# Nanobody mutations against an anti-sigma factor antagonist from an Acidobacteriota bacterium

Target, anti-sigma factor antagonist (possibly one domain of it): MGLQISIRESADVTILDLQGKATIGVDGDLLSVQLKKLVAKGVRKLLLNLEDVTQLDSSGISAVVGTYVSLSRQGGSLKLLCPGGRVHDVLRVIRLADFIPTFENETQALASFRPQGYAAKP

Starting nanobody: QVQLVESGGGLVQAGGSLRLSCAVSGRSFRPFNVGWFRQAPGKEREFVATIEVLDDSTLYADSVKGRFTISRDTAKNMVFLQMNSLKIEDTALYYCAVARTISVGQGRDSKRYDYWGQGTQVTVSS

A model of the two together, with the target as the first chain:
Amino acid sequence: MGLQISIRESADVTILDLQGKATIGVDGDLLSVQLKKLVAKGVRKLLLNLEDVTQLDSSGISAVVGTYVSLSRQGGSLKLLCPGGRVHDVLRVIRLADFIPTFENETQALASFRPQGYAAKP
Amino acid sequence: QVQLVESGGGLVQAGGSLRLSCAVSGRSFRPFNVGWFRQAPGKEREFVATIEVLDDSTLYADSVKGRFTISRDTAKNMVFLQMNSLKIEDTALYYCAVARTISVGQGRDSKRYDYWGQGTQVTVSS
Repeated sequence: MGLQISIRESADVTILDLQGKATIGVDGDLLSVQLKKLVAKGVRKLLLNLEDVTQLDSSGISAVVGTYVSLSRQGGSLKLLCPGGRVHDVLRVIRLADFIPTFENETQALASFRPQGYAAKP
Repeated sequence: QVQLVESGGGLVQAGGSLRLSCAVSGRSFRPFNVGWFRQAPGKEREFVATIEVLDDSTLYADSVKGRFTISRDTAKNMVFLQMNSLKIEDTALYYCAVARTISVGQGRDSKRYDYWGQGTQVTVSS
């Protein structure tokens, strides 16, 4: 089963929904190409939804890391939505979630792209 | 709900030209592809042309390469099909369609398109 990608937008955040396998070969190439196109088109706030990803190998990981670095250099941010499961465990083992902000809940992920307000201390 | 409205069809002599338009409205998502398909009576719907929204890259059926050009106007959410050097075998009902997803190799596959217009008739006479 190959990779399928769709795009949603919520305010100024672009949400990329992935389904299937993000692995070496034509599917990893598809992911890499589409991520590069988004960055080239000026996307700055990108939420990558991994909920329906069944497999993620070094090729998929490289595409994600490369996009994270590219967006960071342009003053943007890449964040991950991964509610759990096997792919979430892979992200932990390779320590990707240690530096790319990763959320289990879409509402929380989207809220994280807004500047934090400072609440007065009680 | 997404609506697609084709226009620009009509009767034209062989060798002539037509420009089809597709207006896309009512969507809350960014499409990956907008494409044109056609169906002659008694035949299966066939791929004509598609354009990827992210970079305007195009793909054409071999039968129309060099004669048809797909393009879009991003400001107006419009997609066009310029048809030149029309042949009798180009006679068909022409449909505009939108794909929400992209996967390997597949702007040509009508099953990948989620929303379809009503179609506009193109008739090429000898």

Residues are numbered sequentially along each chain as shown, not by an antibody scheme. The structures are models, and the outcomes were computed from predicted interface scores; no binding has been measured.

## The site

Proteins of this family typically take part in regulating sigma factors by binding anti-sigma factors. The nanobody was modelled on a surface of the target made of a strand (Q4 to E9) and neighboring helices (V26 to K41). The strand offers greasy I5 and I7, the helices offer L30 and L38, and lysines K37 and K41 add positive charge.

In the starting model, the nanobody's CDR1 placed F32 against target I5, S6, I7 and Q34, while R30 packed on I7 and formed a salt bridge with E9. In CDR2, E52 and D55 both paired with K37, and L54 packed on I7, K37 and L38. In CDR3, the backbone of I102 hydrogen-bonded to that of I5 while its side chain packed on L30 and Q34. S103 packed on Q4, and V104 on V26 and L30.

## Trial 1: F29→Y, D55→F, S57→T

This triple mutant was far inferior by the score, so the parent sequence stayed as it was. D55 in CDR2 had packed on target K37 and paired with its charge; F29 and S57 had only grazed I7 and K37. The model gave no trustworthy placement for the variant, so its new contacts cannot be read. Phenylalanine carries no charge to answer K37, which may have contributed, but the three mutations were not separated.

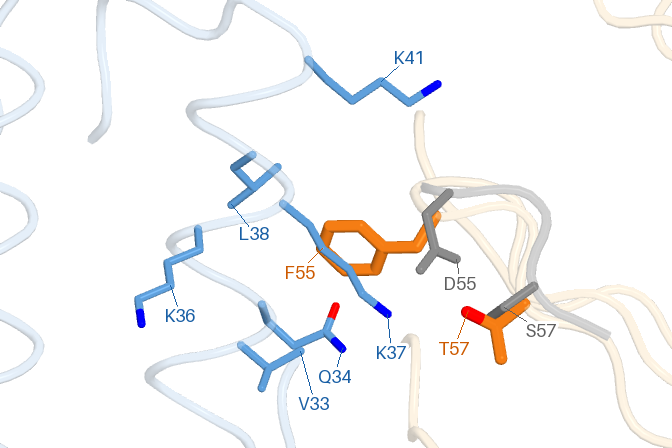
D55→F and S57→T laid onto the earlier design's pose, near target K37 and K41, with old side chains gray, new ones orange and target residues blue. Throughout, dashed lines are the polar contacts of just the one model drawn; some don't hold up in repeat predictions, and the text doesn't count them.

## Trial 2: F29→Y, R30→T

The pair was more likely to bind, by the model, and became the parent sequence. R30 gave up its salt bridge with target E9, but T30 still packed on I7 and gained a backbone-to-backbone hydrogen bond with it. Y29 kept the light touch on I7 that F29 had made, and I102 in CDR3 now also packed on I5. The new backbone bond may have repaid the lost charge pair, though the share owed to each mutation is unknown.

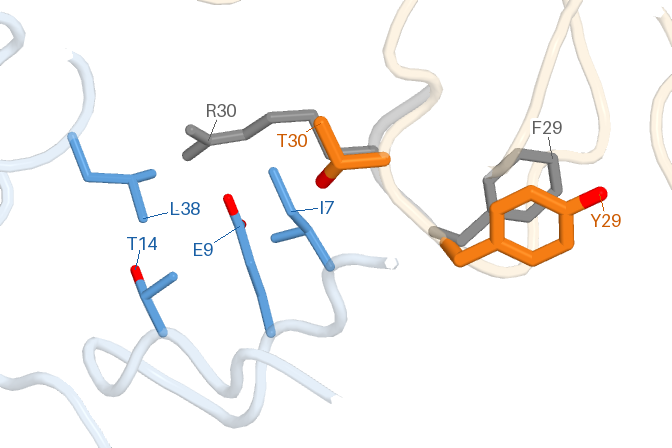
R30→T and F29→Y, with target I7 and E9 among the residues drawn.

## Trial 3: I102→L

Computed binding went down, and I102 was kept. The residue sits in CDR3, facing both the target's strand and its helices. L102 held the backbone hydrogen bond with I5 and the packing on L30 and Q34, but its side chain no longer packed on I5, and F32 lost its contact with Q34. Both side chains are greasy and similar in size, so the cost probably lay in the detail of the fit rather than in polarity.

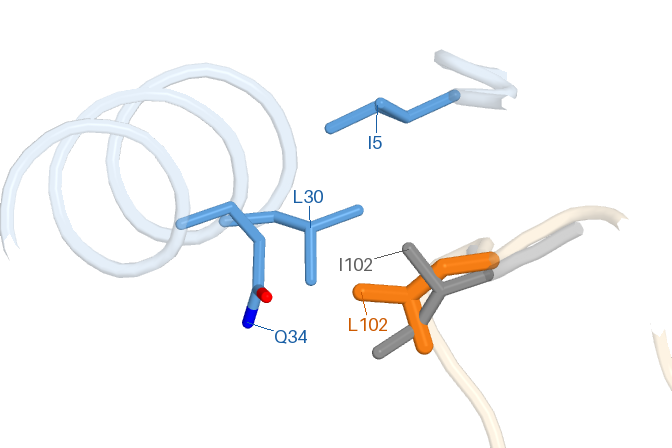
I102→L, with target I5, L30 and Q34.

## Trial 4: Y29→G

Glycine at position 29 was strongly disfavored by the calculation, and the parent sequence kept Y29. Both residues only grazed target I7, so the listed contacts do not account for so large a drop. Glycine has no side chain, and the loss of the aromatic ring is a plausible cause.

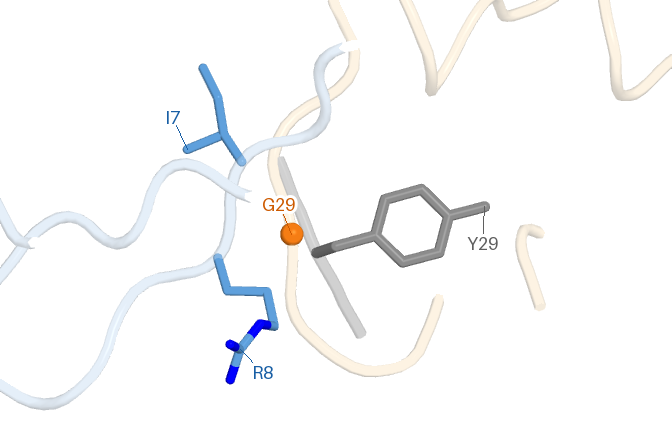
Y29→G, with target I7 and R8.

## Trial 5: T101→I

This single mutation in CDR3 made the modelled interface deteriorate badly, and it was not carried forward. T101 had lightly touched target I5 and S6. With isoleucine there, the model found no placement it could trust, so the new contacts are unknown. Isoleucine is bulkier and lacks threonine's hydroxyl, which may matter beside a polar residue such as S6.

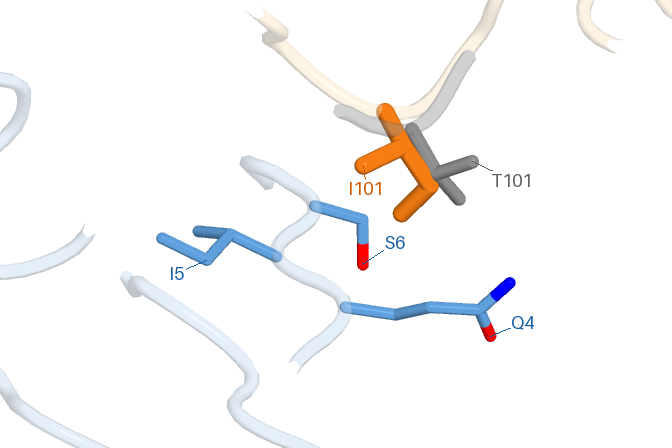
T101→I laid onto the earlier design's pose, with target Q4, I5 and S6.

## Trial 6: R100→V, V104→A, R108→T

The three CDR3 mutations together were superior by the score and were carried forward. V100 grazed I7 as well as the I5 and S6 that R100 had touched. A104 kept its packing on target V26 but gave up D27 and L30, as expected of a smaller side chain. Position 108 had no steady target contact before or after. An uncharged side chain may suit the greasy strand better at position 100, but no single mutation can be credited.

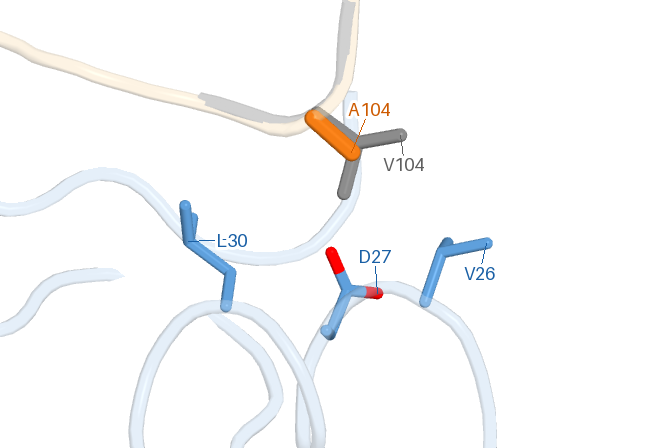
V104→A, with target V26, D27 and L30.

## Trial 7: V34→M

Computed binding was about the same, and the parent sequence kept V34. Although it belongs to CDR1, this residue had no steady contact with the target, and neither did methionine. A swap between two greasy side chains away from the interface would be expected to change little.

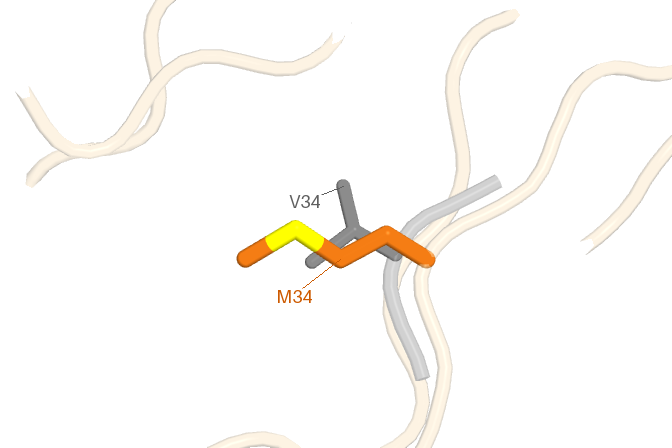
V34→M, with no target residue close enough to be drawn.

## Trial 8: L54→F, A104→R

The double mutant was much less likely to bind, by the model, and was dropped. Its contacts do not explain why. F54 kept target I7 and L38, exchanged packing on K37 for packing on K41, and retained a backbone hydrogen bond to K41. R104 still packed on V26 and even formed a salt bridge with D27, while T101 gained packing on Q4. Both new side chains are larger, so crowding is possible, but the contacts do not show it.

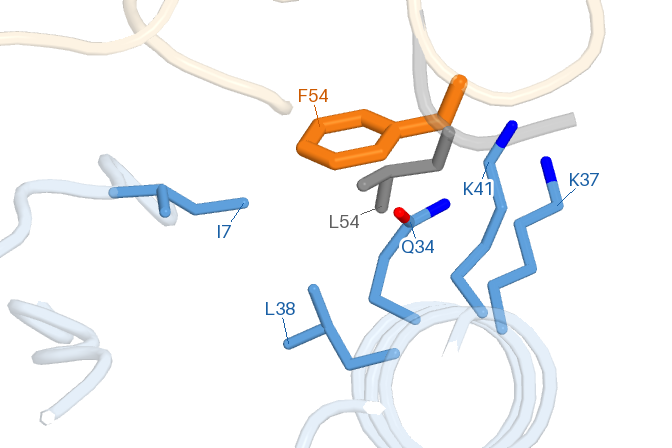
L54→F, with target I7, K37, L38 and K41 among the residues drawn.

## Trial 9: F32→R, D55→N

By the score, this pair was far inferior, and the parent sequence stood. F32 had packed on target I5, S6, I7 and Q34, and D55 had paired with K37. The variant had no reliable modelled pose. The mutations put a positive charge where a greasy ring had been and removed the negative charge facing K37; either could have hurt, and the trial does not say which did.

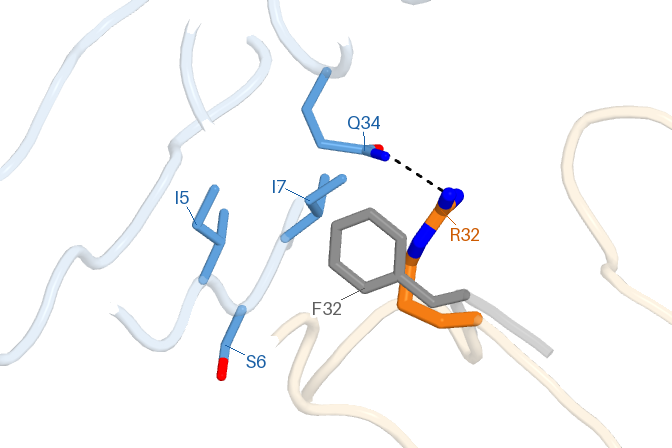
F32→R, with target I5, S6, I7 and Q34.

## Trial 10: T30→S, S103→T, R112→E

The calculation disfavored this combination, which was not kept. S30 preserved both the backbone hydrogen bond with target I7 and the packing on it. T103 grazed L3, Q4 and L30 just as S103 had, and position 112 had no steady contact with either residue. Elsewhere, T101 gained packing on Q4 and A104 lost its packing on V26. That loss may have contributed, but it cannot be traced to one of the three mutations.

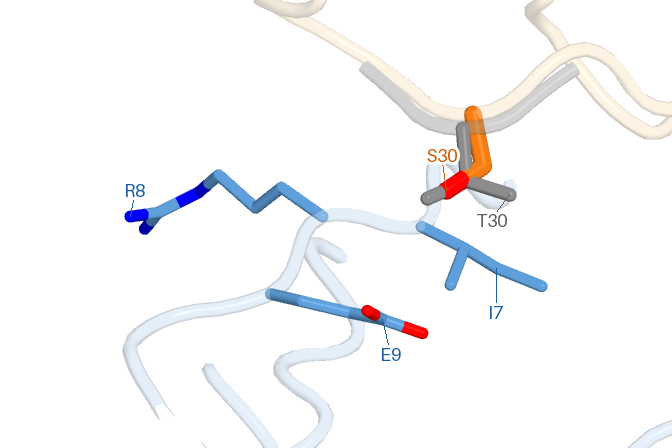
T30→S, with target I7, R8 and E9.

## Trial 11: S103→T

Tested alone, this mutation was inferior by the score, and S103 remained. T103 packed on target Q4, which S103 had only grazed; T101 also gained Q4, and I102 gained I7. Against that, F32 lost its packing on I5, S6 and I7. The slightly larger threonine may have won its own contact at the expense of the aromatic ring's.

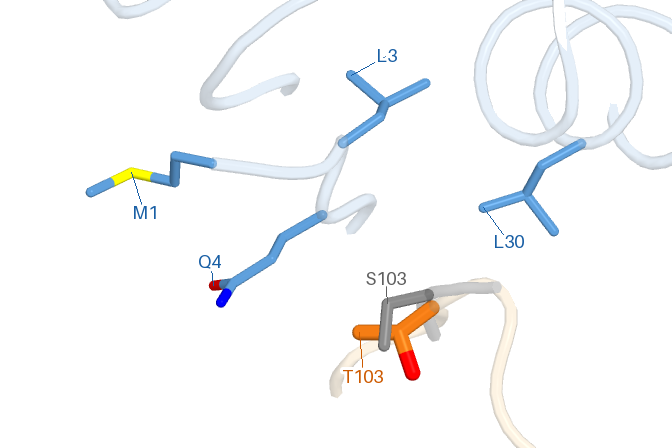
S103→T, with target L3, Q4 and L30 among the residues drawn.

## Trial 12: D114→N

Computed binding barely moved, and D114 was retained. The residue lies toward the end of CDR3 and had no steady target contact in either form. Removing its negative charge therefore had no visible consequence at the interface.

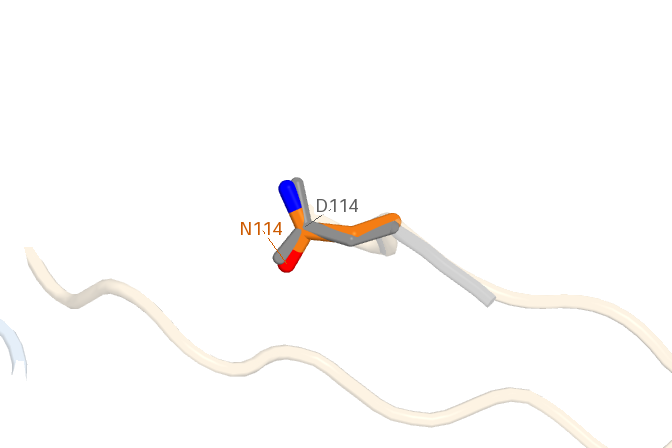
D114→N, with no target residue close enough to be drawn.

## Trial 13: V53→T, I102→L, D109→S

The modelled interface improved, and all three mutations entered the parent sequence. Position 53 kept its hydrogen bond to target K41, which comes from the nanobody's backbone and so survived the change of side chain. L102 kept its backbone bond with I5 and its packing on L30 and Q34, again without packing on I5. Position 109 had no steady contact, and T101 gained packing on Q4. I102→L had been unfavorable alone in an earlier parent sequence, so the gain came either from its companions or from the altered surroundings.

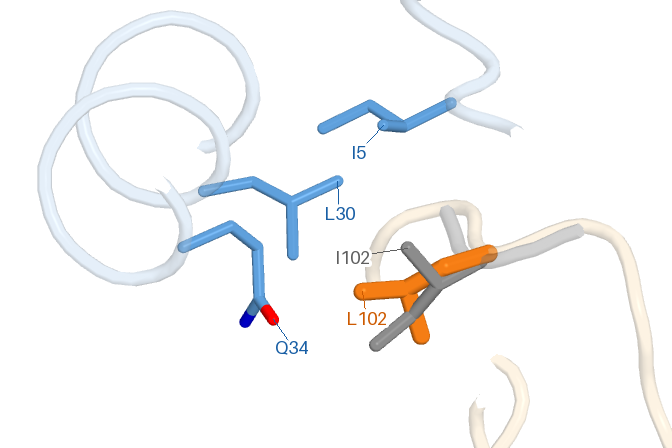
I102→L, with target I5, L30 and Q34.

## Trial 14: A99→I

This mutation was favored by the calculation and was carried forward. Residue 99, at the start of CDR3, had no steady target contact as alanine or as isoleucine. The changes appeared at its neighbors: F32 packed on target Q34, and T101 formed a hydrogen bond with S6. The larger greasy side chain may have helped support the loops from behind, an indirect effect.

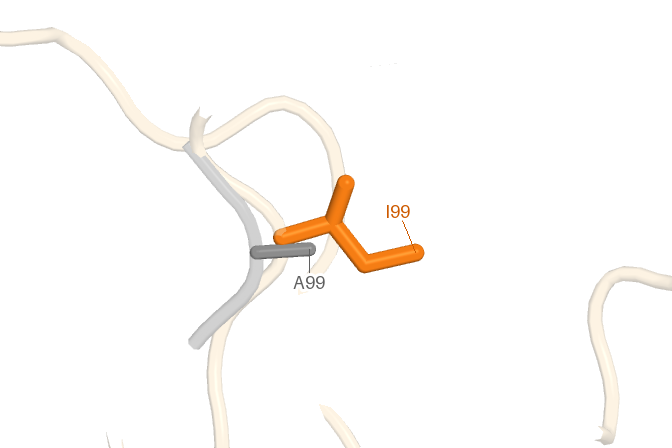
A99→I, with no target residue close enough to be drawn.

## Trial 15: F32→Y, L54→D, V100→Y

The triple mutant was far less likely to bind, by the model, and was rejected. F32 had packed on target I5, S6, I7 and Q34, L54 on I7, K37 and L38, and V100 had grazed I5 and S6. No dependable pose was found for the variant. Aspartate at position 54 would set a charge against greasy I7 and L38, a likely weakness, although the trial cannot separate it from the two tyrosines.

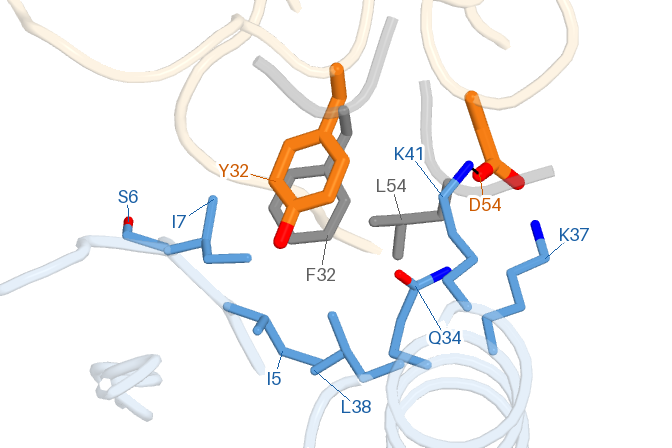
F32→Y and L54→D, with target I5, I7, K37 and L38 among the residues drawn.

## Trial 16: S28→D, L102→R, S103→T

Computed binding went down, and the parent sequence was unchanged. D28 grazed target R8 exactly as S28 had, so its negative charge brought no listed salt bridge. R102 kept the backbone bond with I5 and the packing on L30 but lost Q34, while T103 packed on Q4. A charged side chain is a poor match for L30, which may be part of the cost, and S103→T had already been unfavorable alone.

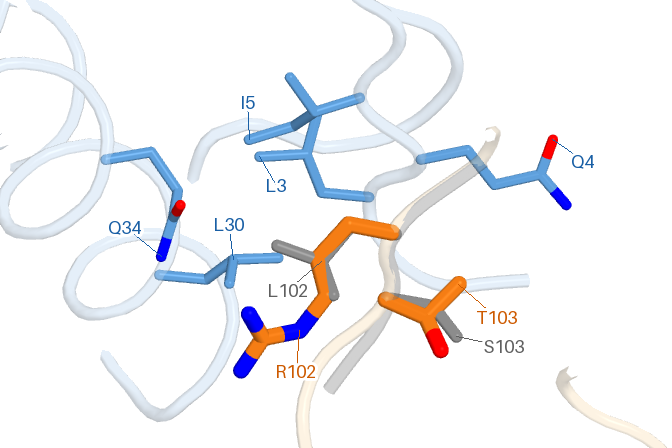
L102→R and S103→T, with target Q4, I5, L30 and Q34 among the residues drawn.

## The overall best design

The best design was the one reached in trial 14, predicted to be far superior to the starting nanobody. It carries F29→Y, R30→T, V53→T, A99→I, R100→V, I102→L, V104→A, R108→T and D109→S.

Final nanobody: QVQLVESGGGLVQAGGSLRLSCAVSGRSYTPFNVGWFRQAPGKEREFVATIETLDDSTLYADSVKGRFTISRDTAKNMVFLQMNSLKIEDTALYYCAVIVTLSAGQGTSSKRYDYWGQGTQVTVSS

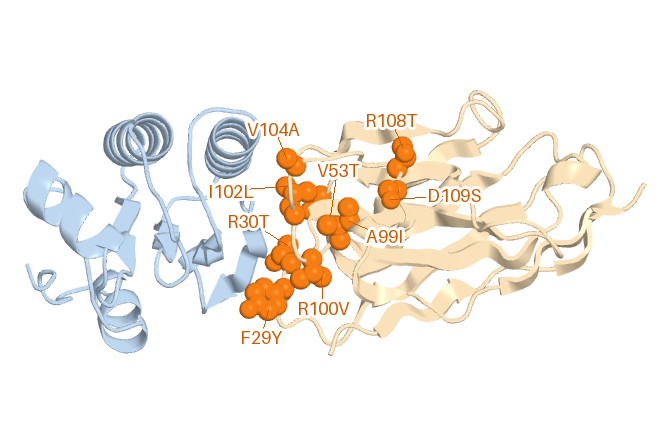
The whole final complex, with the target pale blue, the nanobody pale orange and the side chains that differ from the start shown as orange spheres.

## What this target wants from a binder

The predictions favored a greasy center with matched charge at its edge. In CDR1, F32 covered target I5, S6, I7 and Q34; both variants that replaced it fared far worse, though always alongside other mutations. An aromatic residue was favored at position 29, where glycine alone was costly. At position 30, threonine served well with its backbone bond to I7, and the salt bridge from R30 proved dispensable in the company of F29→Y.

In CDR2, the predictions favored leucine at position 54, against I7 and L38, and an acidic residue at position 55, facing K37. Every replacement tried at either position came in a poorly scoring combination, so the evidence is suggestive rather than clean. E52 also paired with K37 but was never varied.

In CDR3, position 102 wants a greasy side chain over L30; whether isoleucine or leucine is better seemed to depend on the surroundings. Threonine at position 101 and serine at position 103 were each favored over the one alternative tested alone. Small alanine at position 104 appeared in a successful combination, while arginine there appeared in a failed one despite its salt bridge with D27. Position 99 shows that a residue without target contact can still matter, whereas the changes at 34 and 114 were neutral.

The main things to avoid are charged side chains over the greasy strand and helix residues, loss of the negative charge facing K37, and extra bulk in CDR3 that disturbs F32. A new contact, or even a new salt bridge, did not guarantee a better prediction.